# Substitutions in a minibinder against a Streptomyces thioredoxin family protein

The target, a thioredoxin family protein from Streptomyces: MGTTDHRHVESLNSPGMIDLTELDTFYAVTQLERLSIWFFDADWCGPCRLVHVRYRNLAEHYGDQVLFYRVAVDDVPEICEALHVQQIPSTFAYRMGEALDWPWPGFSAATTQEDYQGWIDKHL

The starting binder, 68 residues long: SRIEDLEREKKARTREPFDLFIRIQDIKRGGNPSPADEEEIRRARARKAELAVEMAELNAALAEALAQ

Predicted complex (target, then binder):
Amino acid sequence: MGTTDHRHVESLNSPGMIDLTELDTFYAVTQLERLSIWFFDADWCGPCRLVHVRYRNLAEHYGDQVLFYRVAVDDVPEICEALHVQQIPSTFAYRMGEALDWPWPGFSAATTQEDYQGWIDKHL
Amino acid sequence: SRIEDLEREKKARTREPFDLFIRIQDIKRGGNPSPADEEEIRRARARKAELAVEMAELNAALAEALAQ
């Protein structure tokens, strides 16, 4: 269990966005001291594609300082239900078992890379 | 086997801490927690900490078994 997902989660050589597949991975990662950003989407969601590109750019920028996960709502419904995800795209941020107040839960055309990086830098 | 038993025990101890984690978030999303809510959060965090200790013990036992 757990850390097999190291290679999955942490492919330390290539820390881009990671597709979440299991609930226990979600719990384990959200408890880490490392900041994790959780992007909820679906293939049928048009705006999600643009937000996904933004988060992939952030993942490249931060490397292994921040973990970026994609959660396909159709593949992991029990996490979506637990978090009350009713709209997509939605984003959640966690560190050390605490939900952080990510300021851009949905899509906004006006939000910039600098906006995202400003928030993340304050929470590293 | 010993390793299989330990892995099973670890798996069995995943759901409760997740449910506690979610419950804490639900209380906080409601905003303006009452004193009873704050007590519930404190108890849930304490229980999560207890479960984390149990998991650490299982991980140590598993590491020992794998070294055999």
């Amino acid at each position: 269990m757990g850390t097999t997902d190291h290679r999955h989660v942490e492919s330390l050589n290539s820390p881009g966005m990671i597709d979440l597949t299991e609930l226990d991975t979600f719990y384990a990662v959200t408890q880490l001291e490392r900041l994790s950003i959780w992007f909820f989407d679906a293939d049928w969601c048009g705006p999600c594609r643009l937000v996904h590109v933004r988060y992939r750019n952030l993942a490249e920028h931060y490397g292994d300082q921040v973990l970026f996960y994609r959660v396909a709502v159709d593949d992991v419904p029990e996490i979506c239900e637990a978090l009350h995800v009713q709209q997509i795209p939605s984003t959640f941020a966690y560190r050390m078992g605490e939900a952080l107040d990510w300021p851009w839960p949905g899509f906004s055309a006006a939000t910039t890379q600098e906006d995202y990086q400003g928030w993340i830098d304050k929470h590293l | 086997s010993r390793i299989e038993d330990l892995e099973r025990e670890k798996k069995a101890r995943t759901r409760e801490p997740f449910d506690l984690f979610i419950r804490i978030q639900d209380i906080k999303r409601g905003g303006n927690p009452s004193p009873a809510d704050e007590e519930e959060i404190r108890r849930a965090r304490a229980r999560k900490a207890e479960l984390a200790v149990e998991m650490a013990e299982l991980n140590a036992a598993l590491a020992e078994a794998l070294a055999q």

The site was largely helical. The binder's first helix laid Phe18 and Phe21 against target Phe26 and Tyr27, and Ile22 against target Ala82, while its Gln25 reached the strand residue Tyr94. Around this patch, binder side chains made salt bridges to target Asp24, Glu78 and Glu98 and hydrogen bonds to Gln31 and His84.

All structures and binding effects here were predicted from modelled interfaces, and none was measured.

## Gln25Leu

Gln25Leu sharply lowered predicted affinity relative to the starting design, which remained the current lead. The glutamine had hydrogen-bonded to target Tyr94 and packed against it and Ala99. Leucine cannot make that bond, but the variant could not be placed reliably on the target, so the cause was uncertain.

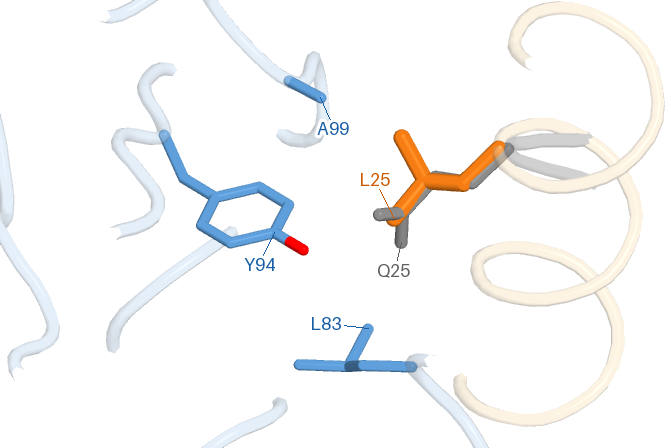
Gln25Leu overlaid on the earlier pose near target Leu83, Tyr94 and Ala99, with the old side chain gray, the new one orange and target residues blue. Each close-up shows one of several predicted models, with close polar atoms joined by dashes; the text follows the consensus of the predictions, so the two can differ.

## Pro17Ala/Met55Leu

Pro17Ala/Met55Leu was predicted to be strongly affinity-enhancing and became the current lead. Alanine rested on target Tyr27 as proline had, and position 55, in the second helix, made no persistent target contact with either residue. The contacts therefore did not explain the gain. Removing a proline may have regularized the first helix, but neither substitution was tested alone.

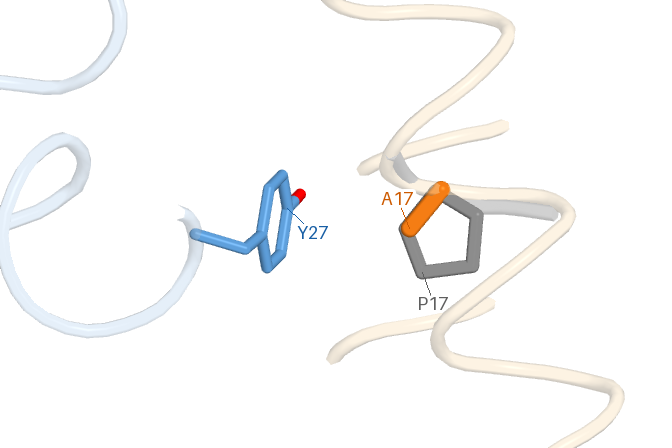
Pro17Ala beside target Tyr27.

## Gln25Arg

Against the target, Gln25Arg was predicted to perform far worse than the current lead. No dependable pose emerged. A long, charged side chain may have been hard to accommodate where glutamine had met target Tyr94 and Ala99.

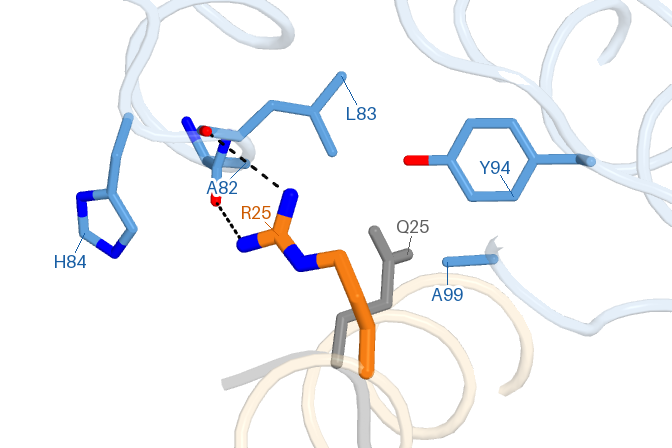
Gln25Arg with target Ala82, Leu83, His84, Tyr94 and Ala99.

## Ile22Leu

Next to the current lead, Ile22Leu bound much more weakly in the model. Isoleucine had packed against target Ala82, whereas the leucine variant had no well-defined binding mode. The two residues are equally large and similarly hydrophobic, so the position of the branch may have mattered.

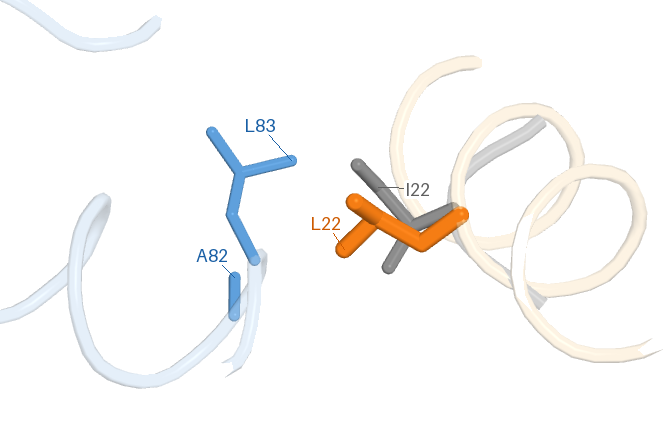
Ile22Leu near target Ala82 and Leu83.

## Ile22Ala/Arg29Gln

With Ile22Ala/Arg29Gln, predicted affinity fell far below that of the current lead. Alanine still touched target Ala82, though it offers less surface. Binder Arg29 had hydrogen-bonded to target His84 in the lead, whereas glutamine only grazed target Phe92. Binder Asp26 gained packing against His84, and binder Lys48 lost its hydrogen bond to target Gln31. Either substitution could have been responsible.

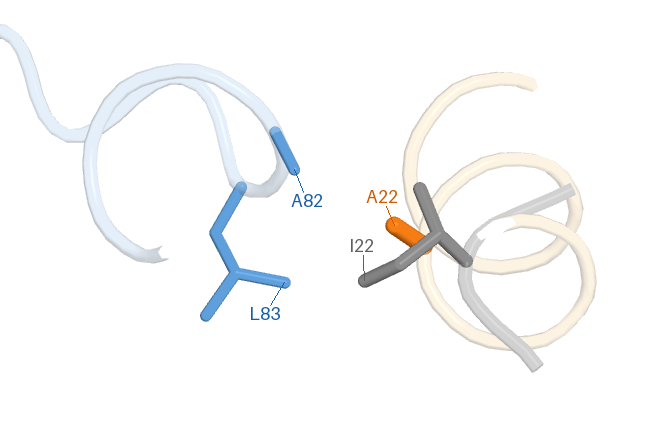
Ile22Ala near target Ala82 and Leu83.

## Phe18Met/Phe21Trp

Phe18Met/Phe21Trp came out as strongly affinity-reducing in the calculation, with no trustworthy pose. Phe18 had lain against target Leu23, Phe26, Tyr27 and Ala82, and Phe21 against target Tyr27, Thr30, Tyr94 and Gly97. Flexible methionine may have filled the first site poorly, or the larger indole may have crowded the second.

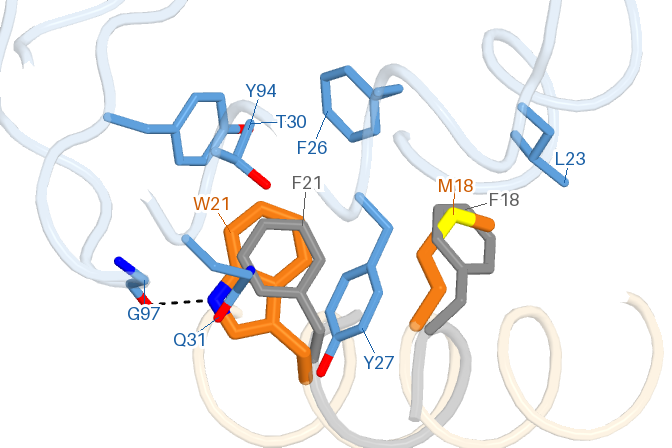
Phe18Met and Phe21Trp among target Leu23, Phe26, Tyr27, Thr30, Tyr94 and Gly97.

## Phe18Val/Arg45His

Phe18Val/Arg45His fared far worse than the current lead in predicted binding. Valine kept target Leu23 and Tyr27 but no longer reached Phe26 or Ala82. On the second helix, histidine lost the salt bridge that Arg45 had made to target Glu98.

Other contacts moved too. Binder Arg15 parted from target Glu78, and binder Phe21 from Tyr27. Binder Ile22 shifted from Ala82 to His84, and binder Lys10 gained a salt bridge to Asp24. This suggested that the binder had settled differently, though the blame could not be apportioned.

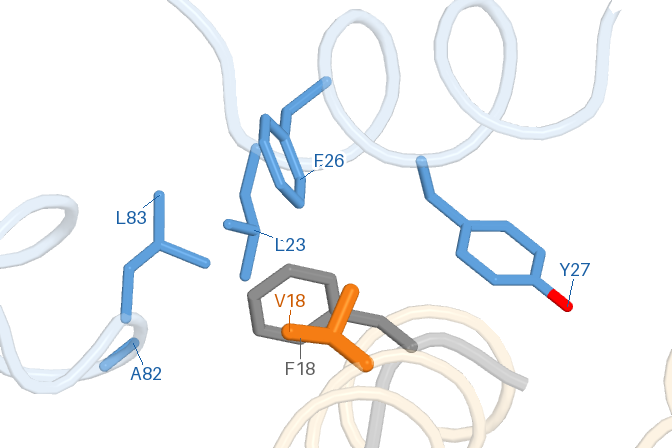
Phe18Val with target Leu23, Phe26, Tyr27, Ala82 and Leu83.

## Gln25Leu/Arg29Ile

Gln25Leu/Arg29Ile was modelled as binding much more weakly than the current lead, and its placement was unresolved. The new side chains could not reproduce the hydrogen bonds from Gln25 to target Tyr94 and from Arg29 to target His84. This variant alone could not show whether one loss or both mattered.

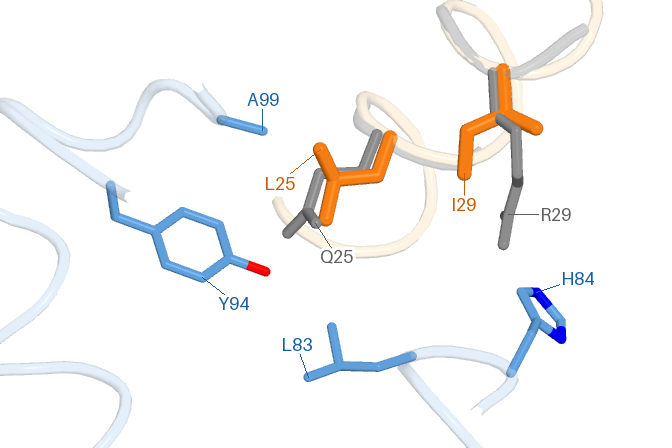
Gln25Leu and Arg29Ile overlaid on the earlier pose near target Leu83, His84, Tyr94 and Ala99.

## Arg15Lys

Arg15Lys left predicted affinity about level with that of the current lead, which was retained. Lysine preserved the salt bridge to target Glu78, suggesting that a positive charge on a long side chain was sufficient here.

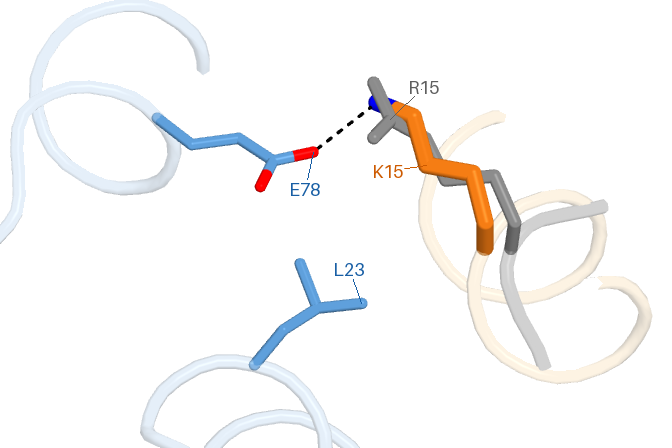
Arg15Lys with target Leu23 and Glu78.

## Ile22Arg

Ile22Arg was computed to be strongly affinity-reducing, and no convincing complex formed. Although target Glu78 and Glu81 lay nearby, isoleucine's actual partner had been Ala82, a small nonpolar residue that probably suited a bulky cation poorly.

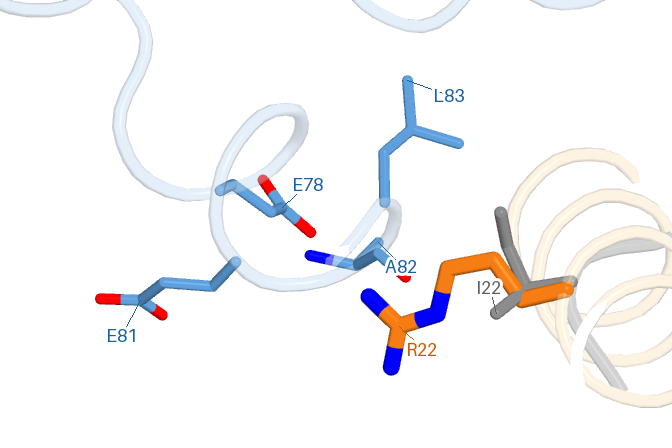
Ile22Arg overlaid on the earlier pose near target Glu78, Glu81, Ala82 and Leu83.

## Ile22Asp/Gln25Met

Ile22Asp/Gln25Met was predicted to perform far below the current lead and could not be positioned with confidence. Aspartate brought a charge to the position that had packed on target Ala82, and methionine removed the amide that had bonded to target Tyr94. The other results at position 22 made aspartate a plausible cause, but it was not isolated.

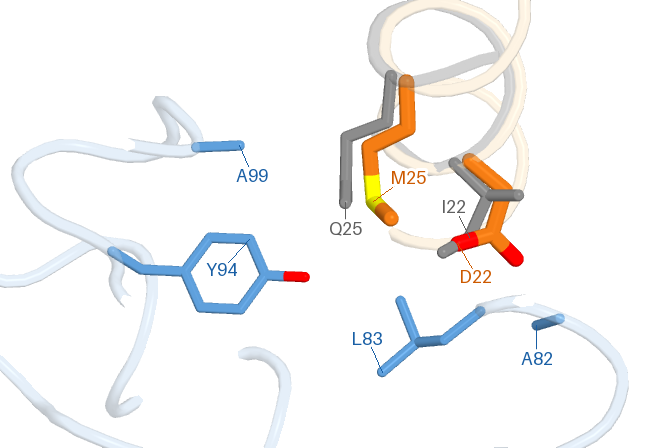
Ile22Asp and Gln25Met overlaid on the earlier pose near target Ala82, Leu83, Tyr94 and Ala99.

## Phe18Gln/Gln25Asn

Beside the current lead, Phe18Gln/Gln25Asn had much weaker predicted binding and no settled pose. Glutamine put a polar amide where a ring had covered target Leu23, Phe26, Tyr27 and Ala82. Asparagine shortened the reach toward target Tyr94. Either could have undermined the interface.

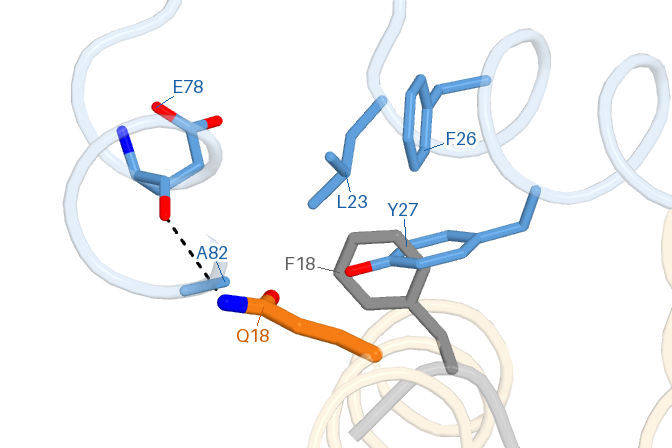
Phe18Gln with target Leu23, Phe26, Tyr27, Glu78 and Ala82.

## Phe21Tyr

Phe21Tyr lowered predicted affinity steeply relative to the current lead, leaving the pose uncertain. The only addition was a hydroxyl. The space bounded by target Tyr27, Thr30, Tyr94 and Gly97 may have had little room at the ring's tip, which would also fit the tryptophan result.

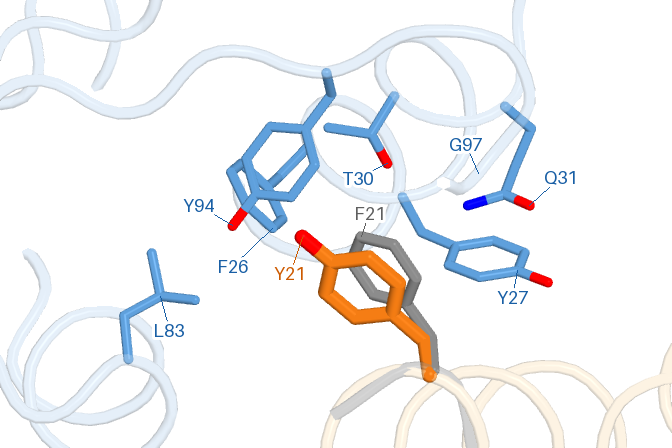
Phe21Tyr overlaid on the earlier pose among target Phe26, Tyr27, Thr30, Tyr94 and Gly97.

## Ala17Met/Asp26Ser

The prediction classed Ala17Met/Asp26Ser as strongly affinity-reducing, without a credible pose. Methionine added bulk where alanine had sat against target Tyr27, and serine removed the carboxylate that had hydrogen-bonded to target His84. Their effects could not be separated.

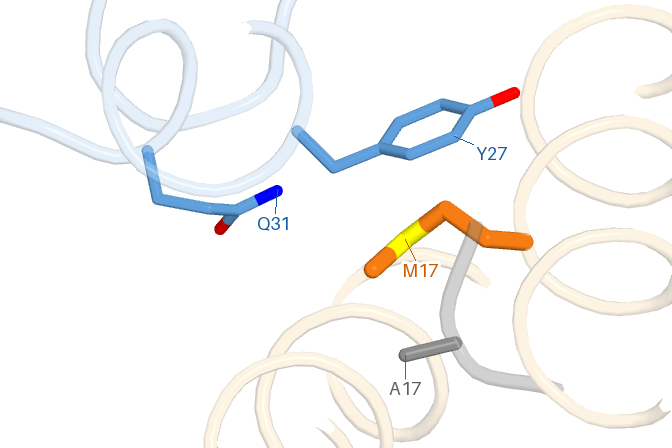
Ala17Met near target Tyr27 and Gln31.

## Ala17Lys

Ala17Lys did far worse than the current lead in predicted binding and also lacked a reliable pose. Lysine and methionine both form helices readily, so their length seemed the likelier difficulty. Target Tyr27 may have left room only for a compact residue.

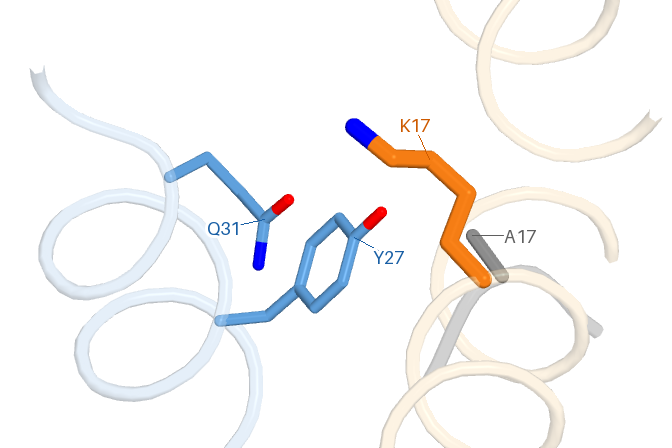
Ala17Lys overlaid on the earlier pose near target Tyr27 and Gln31.

## Gln25Leu

Next to the current lead, Gln25Leu was predicted to bind better, and it was carried forward. Leucine gave up the hydrogen bond to target Tyr94 and the contact with Ala99 but still packed against Tyr94. A nonpolar side chain suits an aromatic neighbor and is cheaper to bury than an amide, which may explain the gain.

The same substitution had been strongly unfavorable in the starting design, so its effect apparently depended on Pro17Ala/Met55Leu. The contacts did not reveal why. This result also pointed to Arg29Ile as the liability in Gln25Leu/Arg29Ile, since only that substitution distinguished the two variants.

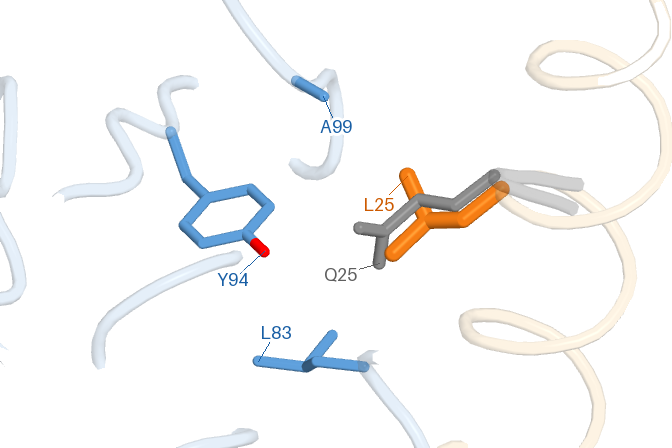
Gln25Leu with target Leu83, Tyr94 and Ala99.

## The final design

The best design overall carried Pro17Ala/Gln25Leu/Met55Leu. It was predicted to bind far better than the starting design, and its interface was modelled with confidence.

Its sequence: SRIEDLEREKKARTREAFDLFIRILDIKRGGNPSPADEEEIRRARARKAELAVELAELNAALAEALAQ

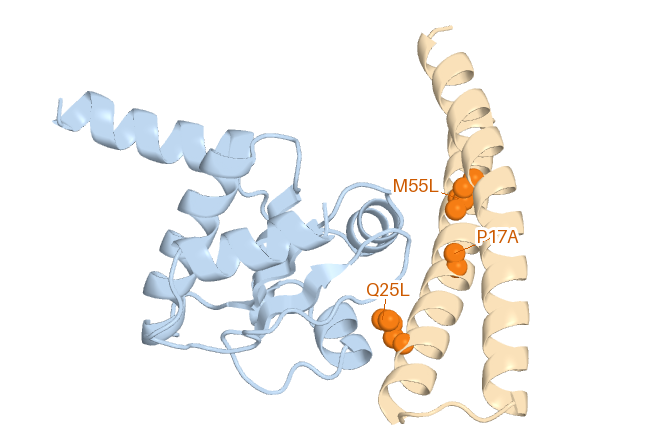
The final complex, with the target pale blue, the binder pale orange and the side chains that differ from the start as orange spheres.

## What the target wants from a binder

The predictions favored a helix presenting closely fitted nonpolar side chains. On the binder, that meant phenylalanine at 18 against target Leu23, Phe26, Tyr27 and Ala82, phenylalanine at 21 between target Tyr27 and Tyr94, and isoleucine at 22 against target Ala82. Alanine suited position 17 beside target Tyr27, although its benefit was seen only together with Met55Leu. With that pair in place, leucine at 25 was preferred against target Tyr94.

Around the edge, the favored design kept a cation at binder position 15 for target Glu78, where arginine and lysine served about equally. Binder Asp26 and Arg29 engaged target His84, binder Lys28 and Arg45 paired with Glu98, and binder Lys48 bonded to Gln31. Of these, Arg29 had the most direct support.

The predictions argued against long side chains at 17, a hydroxyl on the ring at 21, leucine or arginine at 22, and arginine at 25. Replacing Phe18 was unfavorable each time, though always alongside another substitution. At the core of this interface, even conservative changes could carry a large predicted cost.